Client: The target is the bacterial tRNA threonylcarbamoyladenosine biosynthesis protein TsaE.

Target sequence: MEGSIFNYTPLNYINIMIFISRSEEETKDIARNFANNLSLGDVVILTGDLGSGKTTFAKGICSFFGIDESEVSSPSFTILNIYASEKIKIYHFDFYRIEKPDYSDVDSFLEFLYDEKVIKIVEWNKLELDPKFKVISVEIRHVSDNVREIEVLTLK

Starting minibinder: MSDLPDNVGSASADVEFNDDGELYLRVVKVREEDGEVKRKEITKSVDSFSITSFGMDPEKFNEFYEKLQDNKNDPKKQVELIRKYARELLE

In silico complex, binder last:
Amino acid sequence: MEGSIFNYTPLNYINIMIFISRSEEETKDIARNFANNLSLGDVVILTGDLGSGKTTFAKGICSFFGIDESEVSSPSFTILNIYASEKIKIYHFDFYRIEKPDYSDVDSFLEFLYDEKVIKIVEWNKLELDPKFKVISVEIRHVSDNVREIEVLTLK
Amino acid sequence: MSDLPDNVGSASADVEFNDDGELYLRVVKVREEDGEVKRKEITKSVDSFSITSFGMDPEKFNEFYEKLQDNKNDPKKQVELIRKYARELLE
């Protein structure tokens, strides 16, 4: 899998947070609290199987910034959705349908992905990211029917 | 900032090595006890009585600290150690 944050910079700071979520609303609450730590330019990579709660987490992030969560859906067909509020603009990528990472296939999106004035949410990332950006990895694992483990990893 | 409570049932660890190679470690656990949210935080300099008073295992904390120090030049191993320890805190 290309896109591991271990490949970009020497590490001198590691933070890992682990949460247990027992409902869709709790997943959104965790995401809203997480979003308080985001700055313009940050990239959030969402990892997890289909149905794990990646889009639910994205709704929580977006709602923290004043974006109506009903506008938020996975851009698996469009590859990129753009959301805006009075406070912020968020680019929401989904690379699920990109079979092999050939940079010519995704070059048209690189300017959006590297926009320093926008927060990016990336589902199904398949790209190695420029190390100058703060990248936060969020992995959502299914534990049981309504229970998820959410791991947030930050490297600086 | 909001007075919203910390996410109950969470654990986190901050690990940093400064320029002199000194380890800064902070571990936080949030749980509900008797209807109250309890946030427990431990850093490097906390003695065993303080660790036990927060309801954390001092032997596991000291083992984790030593393993991190032993792997100060191996970020992948550091992440693995932190992940394992944080999950154990969640029980």

Consultant: All structures and binding effects discussed here are computed, not measured.

Client: What does Ser12Val/Val79Lys do to the binder?

Consultant: The modelled interaction gets much weaker, with no reliable placement on the target. Ser12, on the binder's first strand, lies against target Met17, while Val79, on its second helix, meets target Ile14 and Leu153. Lysine probably brings an unwelcome charge into that greasy patch.

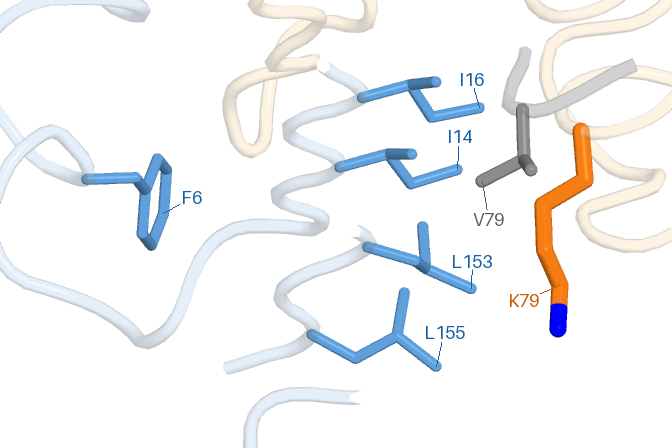
Val79Lys near target Ile14 and Leu153, with the old side chain gray, the new one orange and target residues blue. Dashes in these pictures mark polar contacts in a single prediction; the text counts only contacts that most of the models share.

Client: And Leu4Arg/Arg87Gln?

Consultant: The calculation strongly disfavors it and finds no dependable pose. The binder's loop residue Leu4 has no lasting target contact. Its helical Arg87 forms a salt bridge with target Glu149, despite sitting near the target's positive Arg141. Neutral glutamine cannot keep that bridge, which may explain the loss.

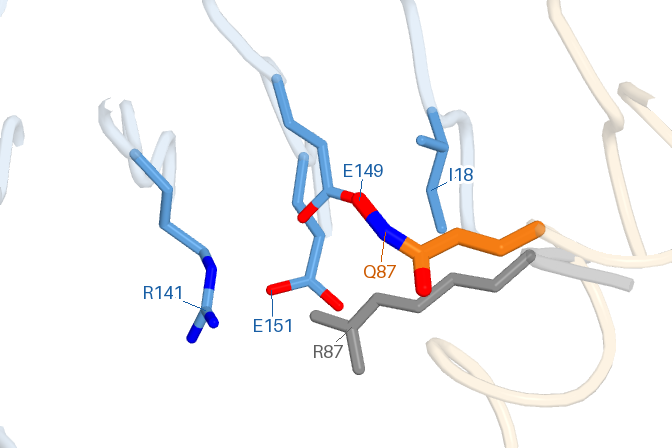
Arg87Gln with target Arg141, Glu149 and Glu151.

Client: How does Asn7His/Arg87Ile fare?

Consultant: It is far less likely to bind, by the model, and its position is uncertain. Binder Asn7 rests in a loop against target Phe19 and Ile30. Histidine's effect there cannot be separated from that of isoleucine, which offers target Glu149 no opposite charge.

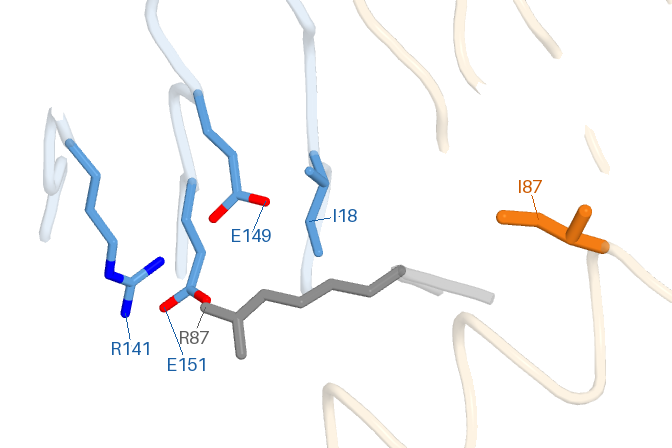
Arg87Ile overlaid on the parent pose, near target Arg141 and Glu149.

Client: What about Val8Ile/Phe17Val/Lys76Leu?

Consultant: This variant is heavily disfavored by the calculation, with no convincing complex. In the binder, Val8 only grazes target Ile20 and Glu26, Lys76 makes no regular target contact, and Phe17 hydrogen-bonds through its backbone to target Asn12. Valine could keep that bond, so these contacts leave the result unexplained.

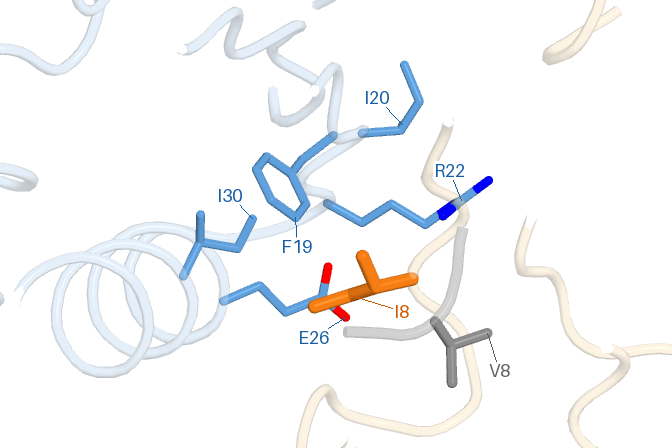
Val8Ile near target Ile20 and Glu26.

Client: What happens with Ala13Thr/Arg87Ala?

Consultant: The modelled interaction weakens sharply, and no trustworthy pose emerges. Binder Ala13 pairs its backbone with target Ile16 and also hydrogen-bonds to target Asn15. Threonine might crowd this pairing, while alanine at 87 gives up the salt bridge. Either could be responsible.

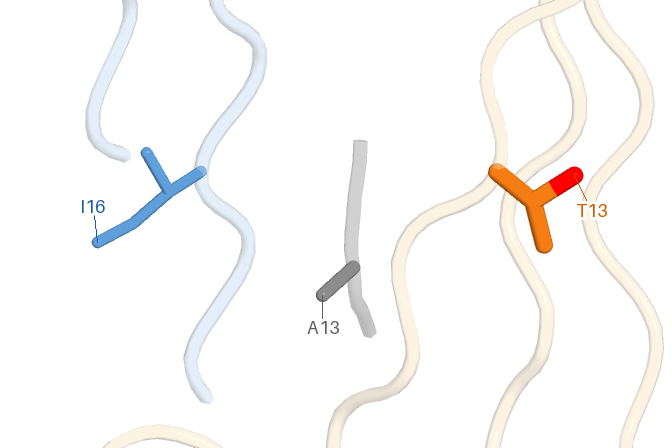
Ala13Thr overlaid on the parent pose, beside target Ile16.

Client: And Val79Ala/Ile82Leu?

Consultant: Binding becomes much less likely, by the model, which cannot place the binder reliably. Binder Val79 and Ile82 both press on target Ile14, with Ile82 also reaching target Ile16. The replacements stay nonpolar, but one shrinks and the other branches differently, suggesting that shape matters here.

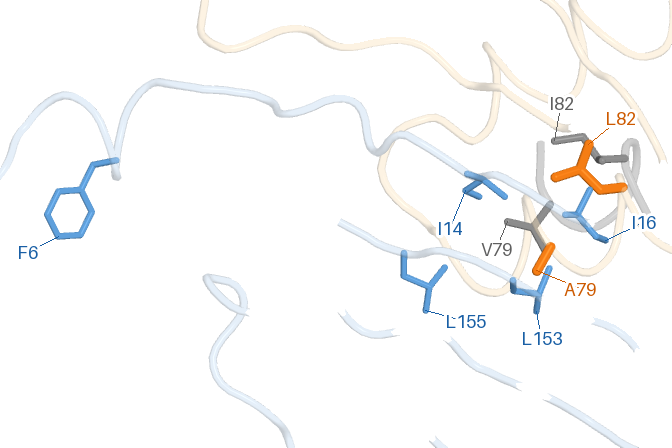
Val79Ala/Ile82Leu facing target Ile14, Ile16 and Leu153.

Client: What comes of Met1Gln/Phe17Leu?

Consultant: The calculation disfavors it by a wide margin, leaving the pose unresolved. Binder Met1 has no stable target contact, and leucine could still form the backbone bond to target Asn12. Perhaps the Phe17 ring supports the binder's own fold, though the contacts cannot show that.

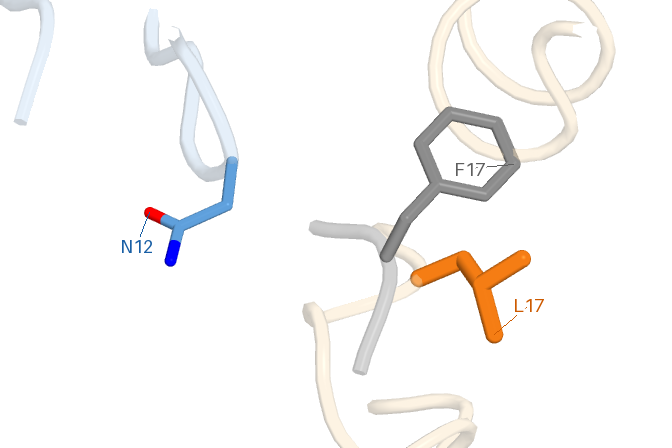
Phe17Leu overlaid on the parent pose, beside target Asn12.

Client: How about Ser12Val/Ala13Glu/Ala86Ser?

Consultant: The modelled interaction is far weaker, without a credible arrangement. Besides changing the residue against target Met17, this adds bulk and charge where the binder's strand pairs with target Ile16. It also makes the binder's helical position 86 polar against target Ile18. Those last two seem poor chemical matches.

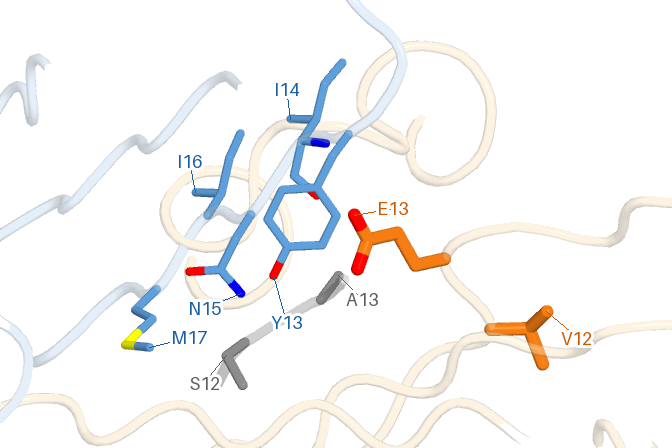
Ser12Val/Ala13Glu overlaid on the parent pose, near target Asn15, Ile16 and Met17.

Client: What does Val79Met/Leu90Pro give?

Consultant: A variant much less likely to bind, by the model, and with no clear pose. Binder Leu90 covers target Ile18 and Ile20; proline would shorten that reach and could distort the helix end. Methionine may also fit less neatly than valine against target Ile14 and Leu153.

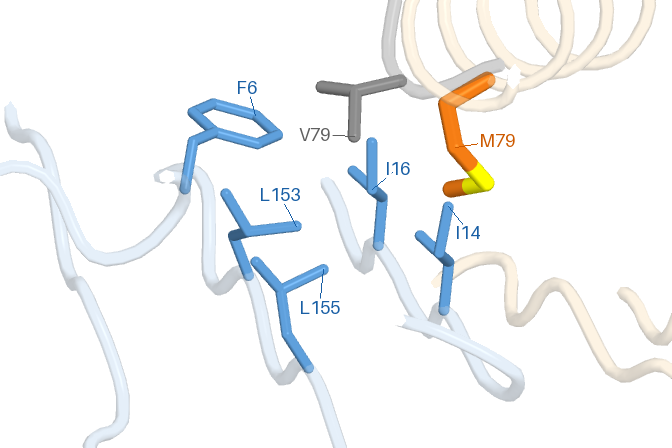
Val79Met overlaid on the parent pose, near target Ile14 and Leu153.

Client: And Met1Gln/Leu90Glu?

Consultant: It is strongly disfavored by the calculation, and the placement is unreliable. Since binder Met1 has no persistent target contact, the likelier cause is glutamate's charge where leucine lay against target Ile18 and Ile20.

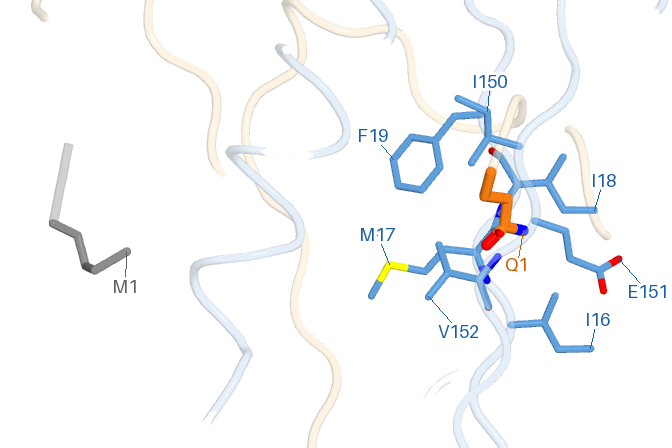
Met1Gln overlaid on the parent pose, with target Met17, Ile18 and Phe19.

Client: What about Ser12Val/Asp14Met/Ala86Leu?

Consultant: The modelled interaction gets stronger, and this becomes the parent sequence. Binder Val12 keeps the contact with target Met17. Leu86 reaches target Ile16 as well as Ile18, and binder Val79 now meets that Ile16 too. Binder Met14 only brushes the target, giving up aspartate's hydrogen bonds to target Tyr13 and Asn15, and binder Ala13 also loses its bond to that Asn15.

Fuller nonpolar packing plausibly outweighs those losses, though no replacement is tested alone. Valine at 12 is evidently tolerated here, which points to its partners in the earlier variants containing it.

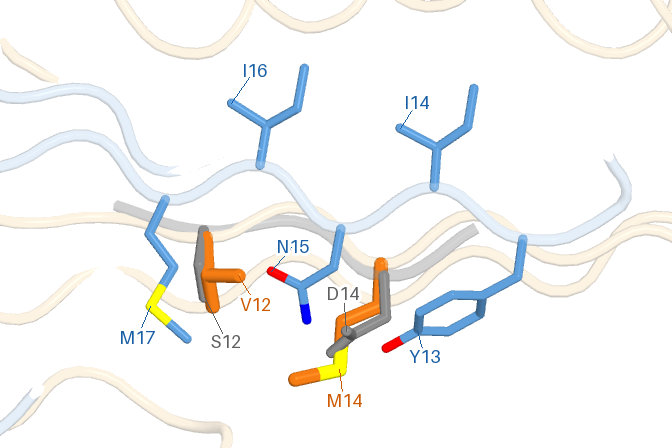
Ser12Val/Asp14Met near target Tyr13, Asn15 and Met17.

Client: How does Ala11Met/Arg87His fare?

Consultant: Against the new parent sequence, it is far less likely to bind, by the model, and has no settled pose. Binder Ala11 pairs its backbone with target Ile18, where methionine may be too bulky. Histidine, shorter than arginine and mostly neutral, is a poor substitute opposite target Glu149.

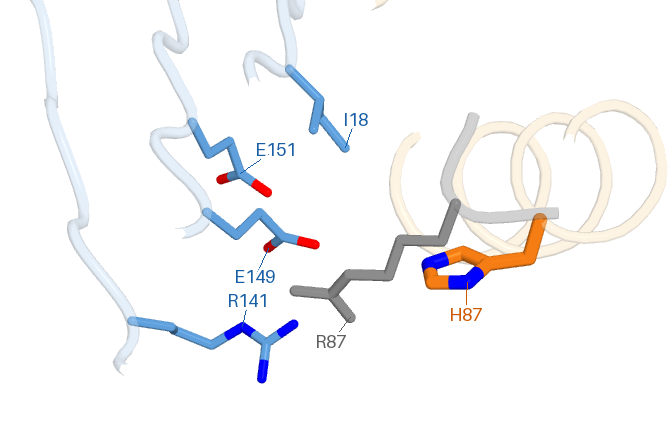
Arg87His overlaid on the parent pose, near target Arg141 and Glu149.

Client: And Ser2Thr/Ala11Val/Ile82Pro?

Consultant: The modelled interaction weakens greatly, and the binder shifts. Its Thr2 gains contacts with target Tyr13 and Met17, but its Val11 lies against target Phe19 instead of pairing with Ile18. Binder Ala13 switches its backbone partner from target Ile16 to Ile18, so the strand appears to slip. Pro82 retains only a glancing contact with target Ile16 and probably disrupts the binder's helix.

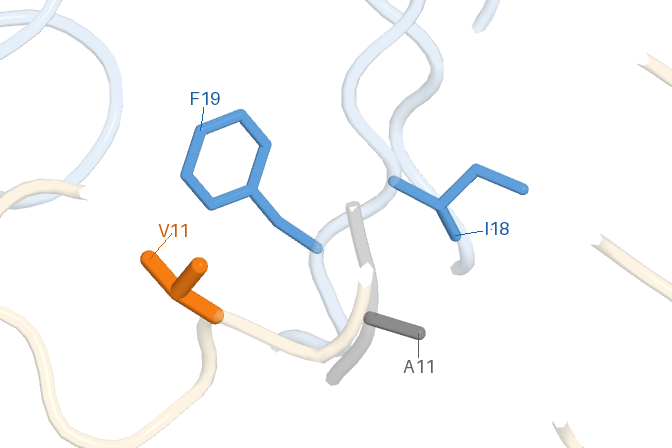
Ala11Val near target Ile18 and Phe19, with the old binder overlaid on the new pose.

Client: What happens with Phe17Lys/Leu86Val?

Consultant: The calculation disfavors it, though less severely. Binder Lys17 keeps the backbone bond to target Asn12 and also rests against it, and binder Arg87 gains a salt bridge with target Glu151. However, Val86 touches target Ile18 without reaching Ile16. That shorter reach, the missing ring at 17, or both may be the cost.

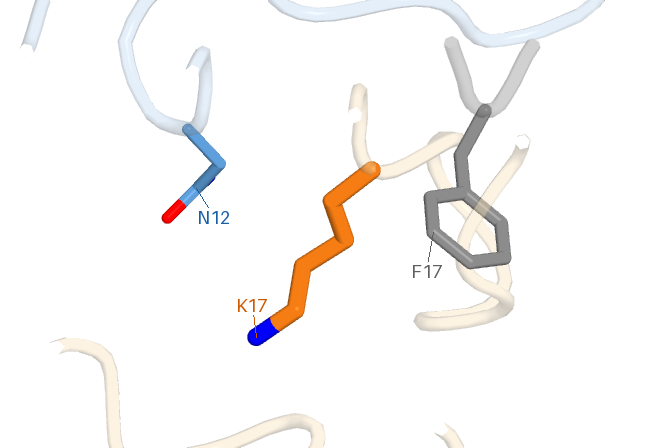
Phe17Lys beside target Asn12.

Client: What does Asn7Tyr/Gly9Asp do?

Consultant: It is more likely to bind, by the model, and is carried forward. In the parent sequence, Asn7 touches only target Phe19, whereas tyrosine's broad ring also reaches target Asp29 and Ile30. Binder Asp9 keeps glycine's backbone pairing with target Ile20, adds packing there, and forms a salt bridge with target Arg22. Both replacements plausibly contribute.

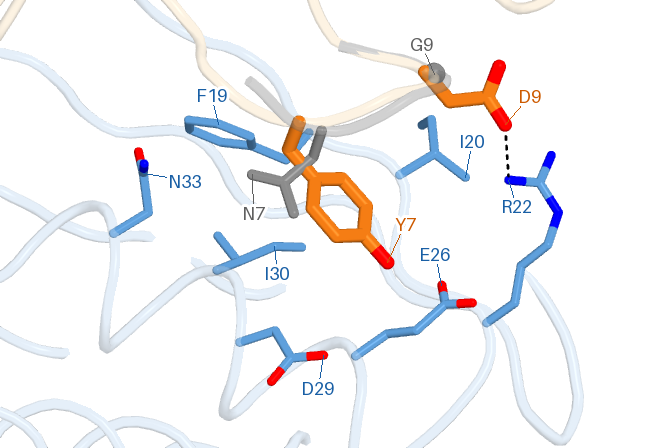
Asn7Tyr/Gly9Asp with target Phe19, Ile20, Arg22, Asp29 and Ile30.

Client: Which design is best overall?

Consultant: The one carrying Asn7Tyr/Gly9Asp/Ser12Val/Asp14Met/Ala86Leu. Its modelled interaction is much stronger than the starting design's, and the interface is confidently predicted.

Final sequence: MSDLPDYVDSAVAMVEFNDDGELYLRVVKVREEDGEVKRKEITKSVDSFSITSFGMDPEKFNEFYEKLQDNKNDPKKQVELIRKYLRELLE

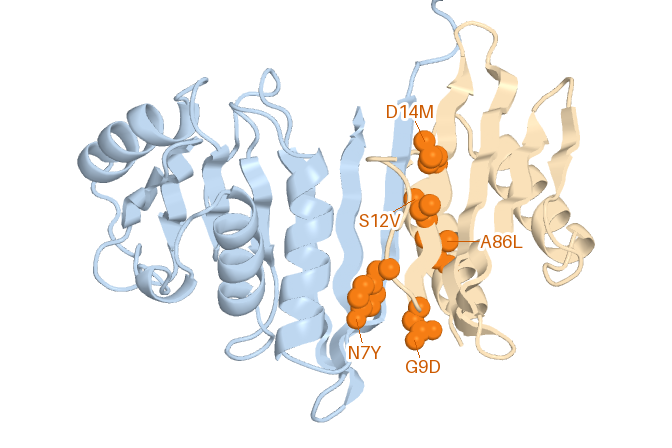
The final complex, with the target pale blue, the binder pale orange and side chains that differ from the start as orange spheres.

Client: What does this target want from a binder?

Consultant: The predictions favor a strand whose positions 9, 11, 13, 15 and 17 pair backbones with target Ile20, Ile18, Ile16, Ile14 and Asn12, respectively. They favor small alanines at 11 and 13 and phenylalanine at 17, with valine at 12 accepted against target Met17.

Alongside, a helix should cover the target's isoleucines with well-fitted nonpolar side chains: Val79, Ile82, Leu86 and Leu90. Around the edges, the favored binder sets Tyr7 against target Phe19 and Ile30, Asp9 opposite target Arg22, and Arg83 and Arg87 opposite target Glu151 and Glu149.

The calculations argue against charges or smaller side chains on the helix's nonpolar face, proline in that helix, bulk at 11 or 13, and losing Arg87. Since every variant combines replacements, each single-position preference remains an inference.